# Side-chain changes in a minibinder against a transcriptional regulator

Target, a transcriptional regulator or one domain of it: MSVSAVDSRPEDRRPDVNRPMCPSRLVLEHVTSRWGVLVLAALLERSYRFSELRRQVGGVSEKMLAQTLQTLERDGFVHRDAKPVIPPRVDYSLTLLGREAAGQVWALARWTERSLDAVQSARETYDRRKAHEG

Starting minibinder, 68 residues: GKLSKEEAIDLEMRVSLVAFYFGPTKDVRRFKRKIYRMIAEGKSKEEVRREIRRFSRRMFREEREKNQ

Modelled complex:
């Protein structure tokens, strides 16, 4: 028996209980990692082929870029478009979810920059107290 | 070509994330100012992209040299 699309509800999309879910902590680690941040950043403006993206990111090895792209694709942040041409061509782009993730990382980065004076003050107070205690 | 409003925002986000990765050094501050100026002056998307790439390559090269 099949469930009609008309009767689909949010709970009908619930994860398979026999299948472990990726914890949100790991997703956070993926998008804030060294290469995750830089790949998301490069793809914000347009799609790239693998070699182009490697040049745009700079400093990343082929192995690390491939691993990062695979992880972000598995998370639903990157779309891999394998074109049916000769020679084979694969383009990488951000999904809508990927753009949202990049925006959240950007918001966090901006928050840390805005907070730096307060953090510096707190660190100086702590350091003075510890030096006095010594 | 000319930058649309959306393209400028995307490039600004990219610049911010690149700068965030490398941290608040004198070189990074100078880089951010240069890019924001280039965007404000209406430089092409490709010219801005090229400058971001040059900066990233230089920073990673310097990082490797310090770790030797």
């Amino acid at each position: 028996m099949s469930v009609s699309a008309v009767d689909s509800r949010p709970e009908d999309r619930r994860p398979d209980v026999n299948r472990p879910m990726c914890p949100s902590r790991l997703v956070l680690e993926h998008v804030t990692s060294r290469w995750g941040v830089l790949v998301l950043a490069a793809l914000l403006e347009r799609s790239y082929r693998f070699s182009e993206l490697r040049r745009q990111v700079g400093g990343v090895s082929e192995k690390m870029l491939a691993q990062t792209l695979q992880t972000l694709e598995r998370d639903g942040f990157v779309h891999r478009d394998a074109k049916p041409v000769i020679p084979p061509r694969v383009d990488y782009s951000l999904t809508l979810l990927g753009r949202e993730a990049a925006g959240q990382v950007w918001a966090l980065a901006r928050w840390t920059e805005r907070s730096l004076d307060a953090v510096q003050s707190a660190r100086e107070t702590y350091d003075r107290r510890k030096a006095h205690e010594g | 070509g000319k930058l649309s409003k959306e393209e400028a925002i995307d490039l600004e986000m990219r610049v911010s994330l690149v700068a965030f990765y490398f941290g608040p050094t004198k070189d990074v501050r100078r880089f951010k100012r240069k890019i924001y100026r280039m965007i404000a002056e209406g430089k092409s998307k490709e010219e801005v992209r090229r400058e971001i790439r040059r900066f990233s390559r230089r920073m990673f090269r310097e990082e490797r040299e310090k770790n030797q």

The target site combined a largely nonpolar helical surface (Val37, Leu38, Ala41, Leu44, Trp106, Ala109) with charged residues such as Arg34, Glu45, Arg99 and Glu113, and a stretch from Arg55 to Gly59. The starting binder faced it mainly with helices 1 and 3.

All structures and statements about binding here came from computation, and none from experiment. Each round made substitutions in the reference, meaning the best design up to that point.

## Round 1: R14Y/S56T

R14Y/S56T greatly increased predicted affinity over the starting design. Binder Arg14 had lain against target Ala41 and Ala42, with a salt bridge to Glu45 and a hydrogen bond to Gln56. Tyrosine kept the alanine contacts and the hydrogen bond, and packed against Glu45 instead of pairing with its charge. Its ring plausibly covered the small alanines better than a flexible chain.

On helix 3, Ser56 had only grazed target Val57, whereas Thr56 hydrogen-bonded to its backbone. Binder Arg49 also gained a backbone hydrogen bond with target Gln56. Either substitution could have driven the gain, and both entered the reference.

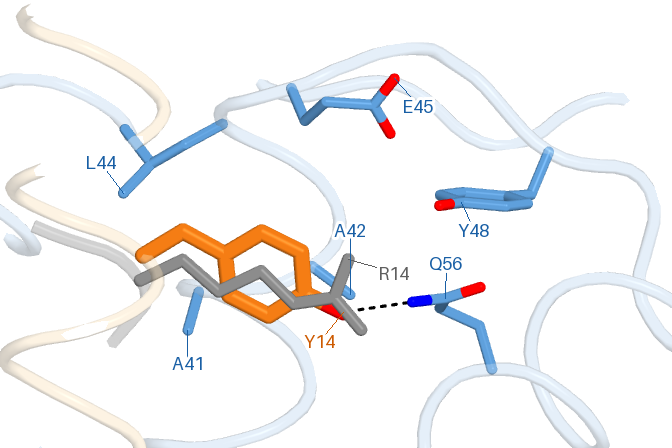
R14Y near target Ala41, Ala42, Glu45 and Gln56, with the old side chain gray, the new one orange and target residues blue. Only one of the repeated predictions is pictured each time, with dashes for its possible hydrogen bonds; the text counts only contacts that most of the models share.

## Round 2: M13Y/F60Y

With M13Y/F60Y, the design scored far below the reference. Binder Met13 had nestled against target Leu44, Ala102 and Trp106, while Phe60 covered target Trp35, Leu38, Gly58 and Gly59. The variant could not be placed reliably, so its contacts were unknown. A rigid ring at 13 or an added hydroxyl at 60 may have been hard to accommodate.

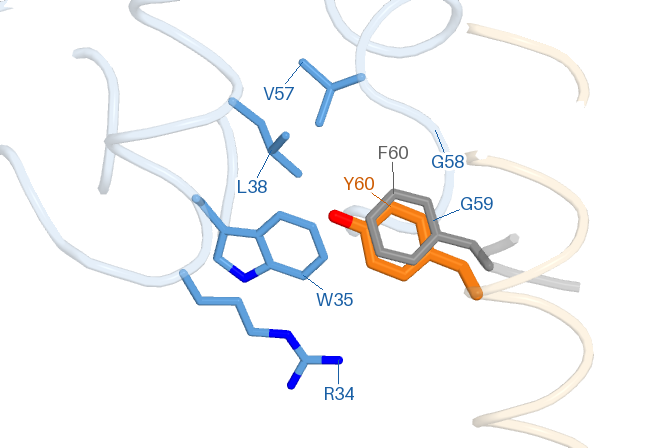
F60Y with target Trp35, Leu38, Gly58 and Gly59.

## Round 3: L11F/R49N

L11F/R49N left predicted affinity about level, and the reference stayed. Binder Phe11 rested on target Glu45 as leucine had. Binder Asn49 replaced arginine's salt bridge to Glu45 with a hydrogen bond, no longer put a positive charge near target Arg46, and retained packing and hydrogen bonding with target Gln56. A neutral amide apparently sufficed when it reached both partners.

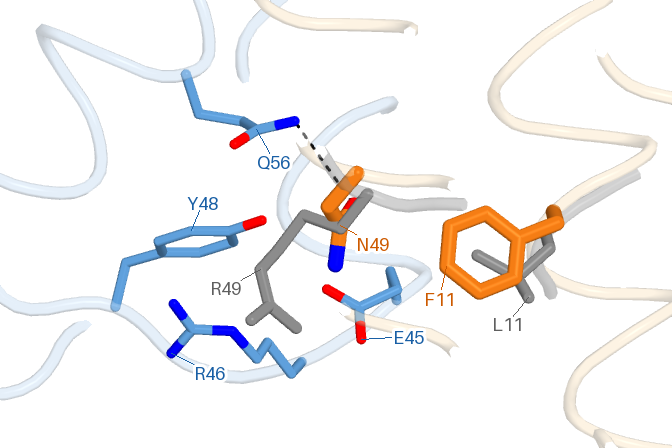
R49N and L11F with target Glu45, Arg46, Tyr48 and Gln56.

## Round 4: L17M/R49S

Predicted affinity decreased sharply with L17M/R49S. Binder Leu17 had contacted target Val37, Ala41, Val105 and Trp106; methionine reached Leu40 and Ala102 but left Trp106, which binder Ile9 now touched. Binder Ser49 hydrogen-bonded to target Glu45 but lost Gln56, and binder Thr56 lost its bond to the target backbone. Altered nonpolar packing and a looser helix 3 were both plausible causes.

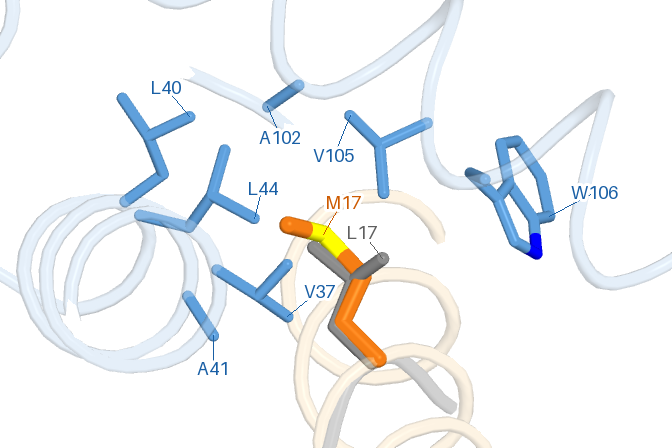
L17M among target Val37, Leu40, Ala41, Ala102, Val105 and Trp106.

## Round 5: L11D/R57Q

L11D/R57Q was expected to reduce affinity severely, and the modelled binding mode became uncertain. Binder Leu11 had leaned on target Glu45, so aspartate there could have set like charges side by side. Binder Arg57 had only brushed target Arg55 and Gly58, giving little reason to suspect glutamine, though its effect was not isolated.

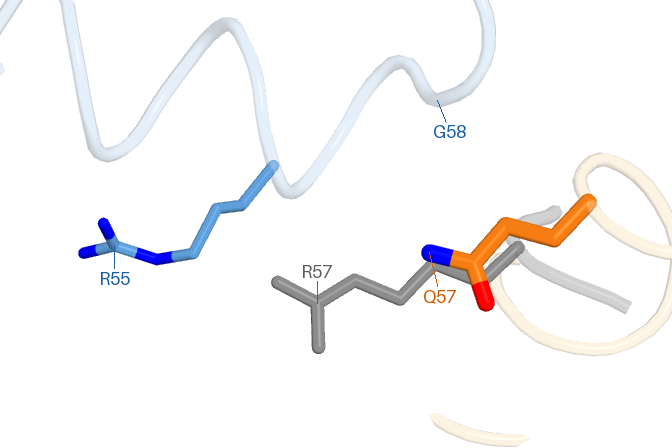
R57Q beside target Arg55 and Gly58.

## Round 6: R53H/E63D

The R53H/E63D variant scored well below the reference. Binder His53 still packed against target Arg55 and Gln56, but its hydrogen bond went to the Arg55 backbone, where arginine's had gone to Gln56. Binder Asp63 preserved glutamate's salt bridge to target Arg34. Meanwhile, binder Arg49 gave up its salt bridge to target Glu45 and added a hydrogen bond to Gln56. These modest rearrangements did not clearly explain so large a loss.

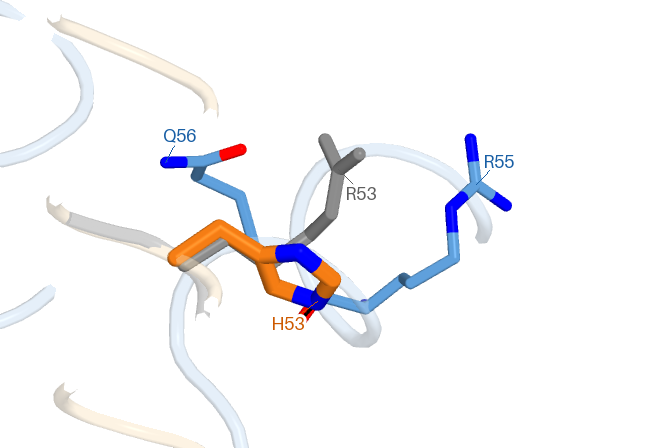
R53H next to target Arg55 and Gln56.

## Round 7: E12K/F60L

E12K/F60L brought a large decrease in predicted affinity. Binder residue 12 touched target Trp106 with either charge. Leu60, however, kept only target Leu38, abandoning Trp35, Gly58 and Gly59. Further along helix 3, Arg49 lost target Gln56 and Lys45 lost its packing on target Glu45. Glycines leave backbone exposed, and a flat ring probably covered it better than branched leucine.

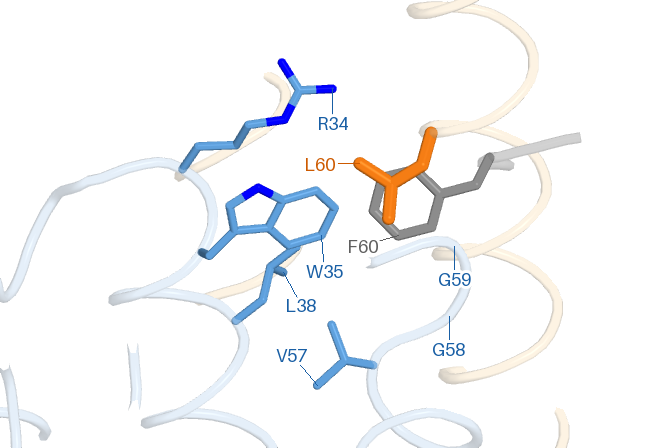
F60L with target Trp35, Leu38, Gly58 and Gly59.

## Round 8: D10L/K32T

D10L/K32T scored about even with the reference and was not adopted. Binder Asp10 had packed against target Leu44 and paired with Arg99, whereas leucine made only glancing contact. Binder Thr32 had no stable partner in place of lysine's salt bridge to target Glu113. Both charge pairs seemed dispensable, as solvent-exposed ones often are.

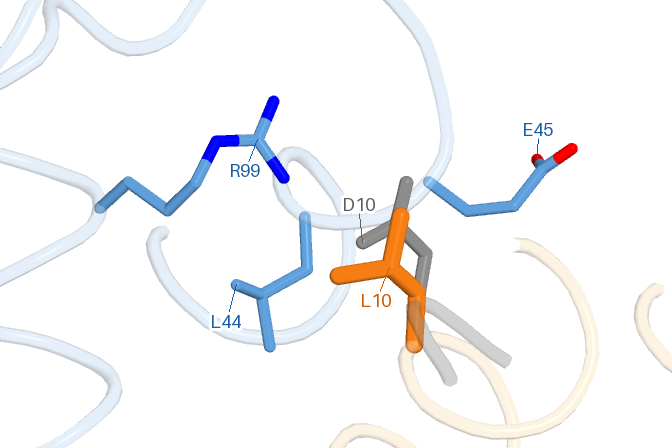
D10L near target Leu44, Glu45 and Arg99.

## Round 9: M13L/L17V

Predicted affinity decreased steeply for M13L/L17V, which had no dependable placement on the target. Binder Met13 and Leu17 had jointly covered a patch including target Val37, Ala41, Leu44 and Trp106. Both replacements were nonpolar but shorter, suggesting that this surface needed reach and shape as well as hydrophobicity.

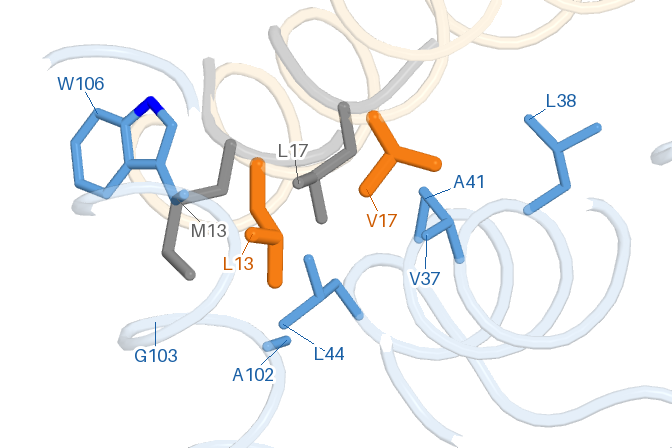
L17V and M13L, with the variant overlaid on the earlier design's pose, near target Val37, Ala41, Leu44 and Trp106.

## Round 10: K32E/R49Q

K32E/R49Q was expected to reduce affinity substantially. Binder Glu32 lost lysine's pairing with target Glu113. That loss had been tolerated with threonine, although an acid might also repel. Binder Gln49 hydrogen-bonded to the target Glu45 backbone but left Gln56, and binder Thr56 lost its bond to target Val57. The pattern resembled that of Ser49, hinting that contact with Gln56 mattered.

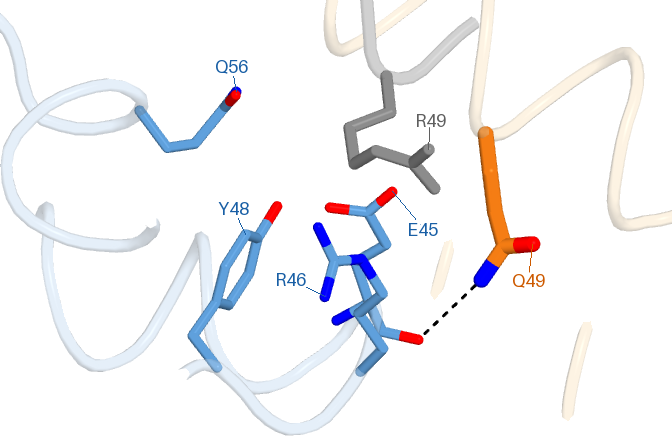
R49Q with target Glu45, Arg46, Tyr48 and Gln56.

## Round 11: Y14K/F60W

Y14K/F60W put the score far below the reference. Binder Lys14 restored a salt bridge to target Glu45 but lost tyrosine's contacts with Ala42 and Gln56. Binder Trp60 hydrogen-bonded to the backbone of target Val57 and Gly58 while losing Leu38. Binder Arg49 let go of target Gln56, and Thr56 lost its backbone bond. The larger ring may have displaced helix 3, or the loss of tyrosine may have dominated.

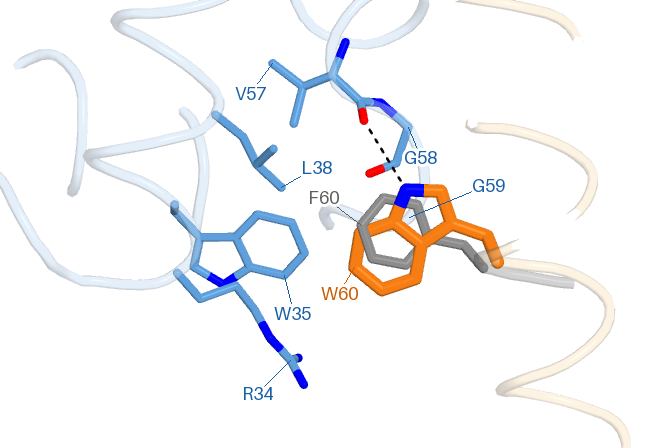
F60W with target Trp35, Leu38, Val57, Gly58 and Gly59.

## Round 12: L17I/P24M

Predicted affinity increased with L17I/P24M, and this variant became the reference. Binder Ile17 kept target Ala41, Val105 and Trp106 while exchanging Val37 for Ala102. In the loop after helix 1, Pro24 had hardly reached target Leu116; the longer methionine packed against it and Glu113. Binder Phe20 also gained target Thr112, and Tyr21 gained Val37. Helix 1 appeared better seated, though neither substitution could be credited alone.

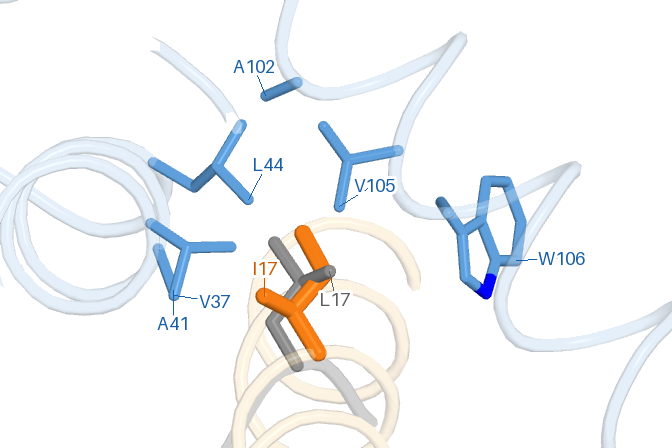
L17I among target Val37, Ala41, Ala102, Val105 and Trp106.

## Round 13: I17L/R49K

I17L/R49K decreased predicted affinity markedly. With leucine back at 17, that binder position lost target Ala102, and the new Phe20 and Tyr21 contacts vanished even though Met24 remained. Binder Lys49 kept the salt bridge to target Glu45 but lost Tyr48 and Gln56. The result was consistent with a better fit for isoleucine, and suggested that positive charge alone could not replace arginine.

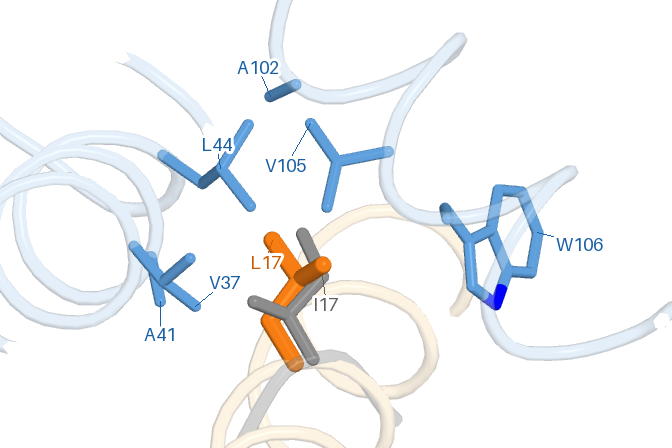
I17L among target Ala41, Ala102, Val105 and Trp106.

## Round 14: M13L/I52M

The score fell far below the reference with M13L/I52M. Binder Leu13 retained target Leu44 and Trp106 but missed Ala102. Binder Ser16 settled against Trp106, while Phe20 and Tyr21 lost target Thr112 and Val37, respectively. Binder residue 52 only skimmed target Gln56 before and after. Position 13 was thus the likelier cause, with unbranched methionine perhaps fitting best between its neighbours.

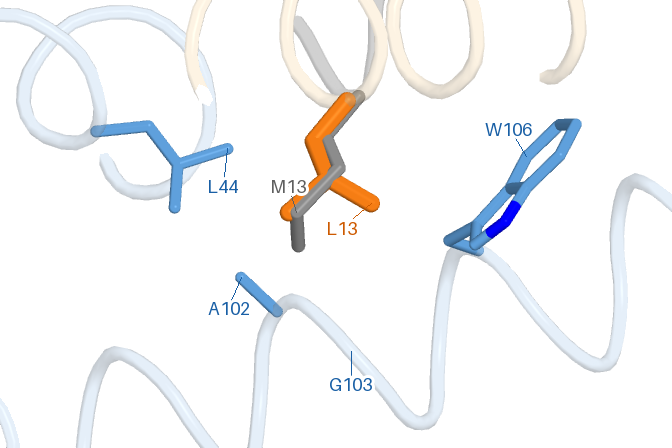
M13L with target Leu44, Ala102, Gly103 and Trp106.

## Round 15: S16Y/Y21V

S16Y/Y21V was expected to enhance affinity, and both substitutions were carried forward. Binder Ser16 had made little contact, whereas tyrosine spread across target Trp106, Ala109 and Arg110. Binder Val21 kept target Val37 and Leu38 but gave up tyrosine's packing and hydrogen bond with Arg34.

Binder Arg29 formed a salt bridge with target Glu113. Met13 and Ile17 both lost target Ala102, and Ile17 also lost Val105, so those contacts were evidently not essential. The new aromatic packing may have outweighed the losses, or the smaller valine may have let the helix settle.

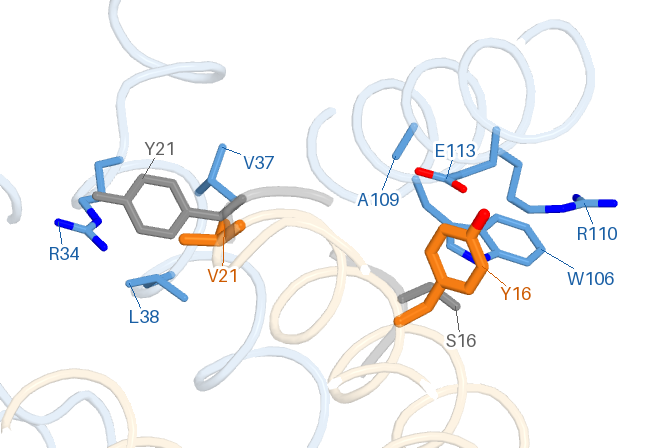
Y21V and S16Y with target Arg34, Val37, Leu38, Trp106, Ala109 and Arg110.

## Round 16: D10N/F60H

D10N/F60H made little difference to predicted affinity, so the reference was retained. Binder Asn10 stayed against target Leu44, trading the Arg99 salt bridge for a hydrogen bond to the Leu44 backbone. Binder His60 covered target Trp35, Gly58 and Gly59 like phenylalanine, and hydrogen-bonded to Arg34 and the backbone of Val57 and Gly58. A compact, flat ring seemed to suit this spot even when polar.

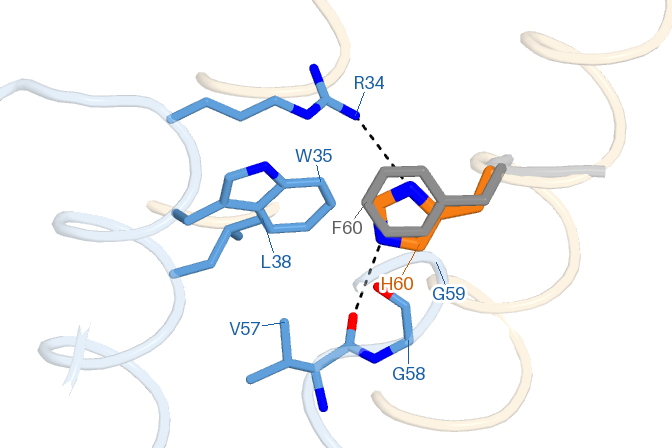
F60H with target Arg34, Trp35, Val57, Gly58 and Gly59.

## Round 17: I17A/V18I

A large decrease in predicted affinity followed I17A/V18I. Binder Ile17 had packed against target Val37, Ala41 and Trp106, but alanine scarcely reached the surface, and Ile18 remained as marginal to target Leu38 as valine. Binder Tyr14, Tyr16 and Phe20 picked up contacts, while Leu11 and Arg29 lost target Glu45 and Glu113, respectively. A gap in the middle of the interface was the probable cause.

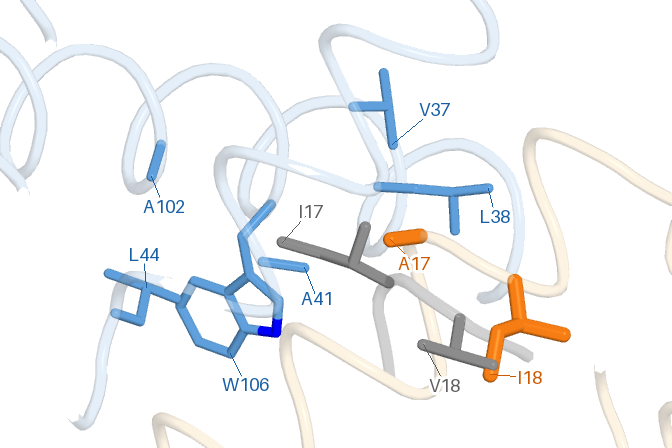
I17A and V18I with target Val37, Leu38, Ala41 and Trp106.

## Round 18: A40K/E62K

A40K/E62K scored roughly the same as the reference and was not kept. Neither binder position had a lasting target contact before or after, and the only addition was binder Arg49 touching target Tyr48. Extra positive charge away from the interface appeared to matter little.

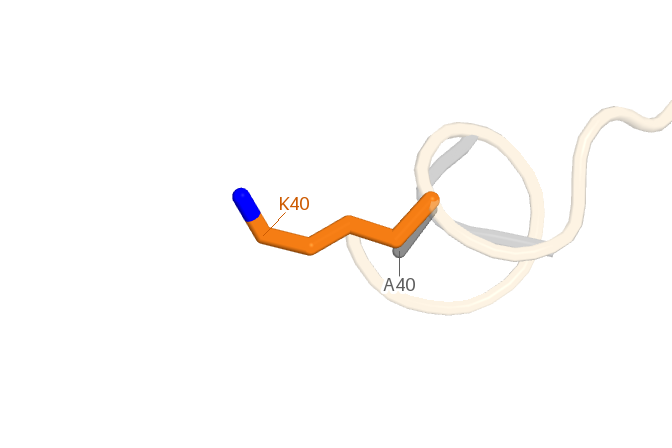
A40K, with no target residue near enough to be drawn.

## The best design and what the target wants

The round 15 design, carrying R14Y/S16Y/L17I/Y21V/P24M/S56T, was the best overall. It scored far above the start, with a confidently modelled interface.

Final sequence: GKLSKEEAIDLEMYVYIVAFVFGMTKDVRRFKRKIYRMIAEGKSKEEVRREIRRFTRRMFREEREKNQ

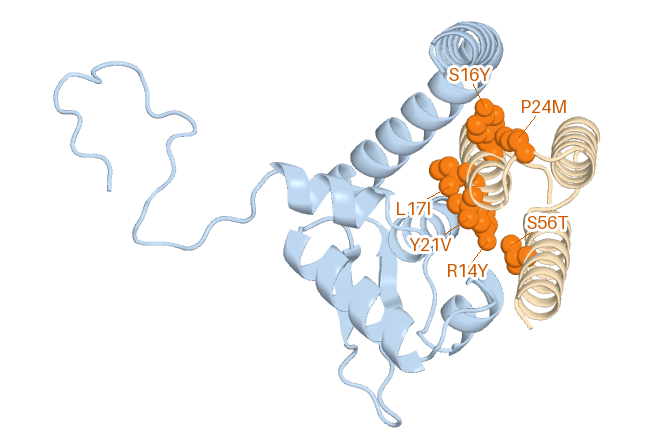
The final complex, with the target pale blue, the binder pale orange and side chains that differ from the start as orange spheres.

Substitutions were made in pairs, so preferences at single positions remained inferences. On binder helix 1, the predictions favored Met13 and Ile17 against the nonpolar patch around target Val37, Ala41, Leu44 and Trp106. Tyrosines at binder positions 14 and 16 flanked this core, one over target Ala41 and Ala42 and the other over Trp106 and Arg110. Binder Phe20, Val21 and Met24 extended the packing.

On helix 3, the predictions favored phenylalanine or histidine at 60 over target Trp35, Gly58 and Gly59, and arginine or asparagine at 49 spanning target Glu45 and Gln56. Binder Arg53, Thr56 and Glu63 were best left in place, whereas the salt bridges from binder positions 10 and 32 seemed optional.

The predictions argued against replacing binder Met13, shrinking residue 17, placing an acid at 11, using leucine or a larger ring at 60, and any residue at 49 that lost hold of target Gln56.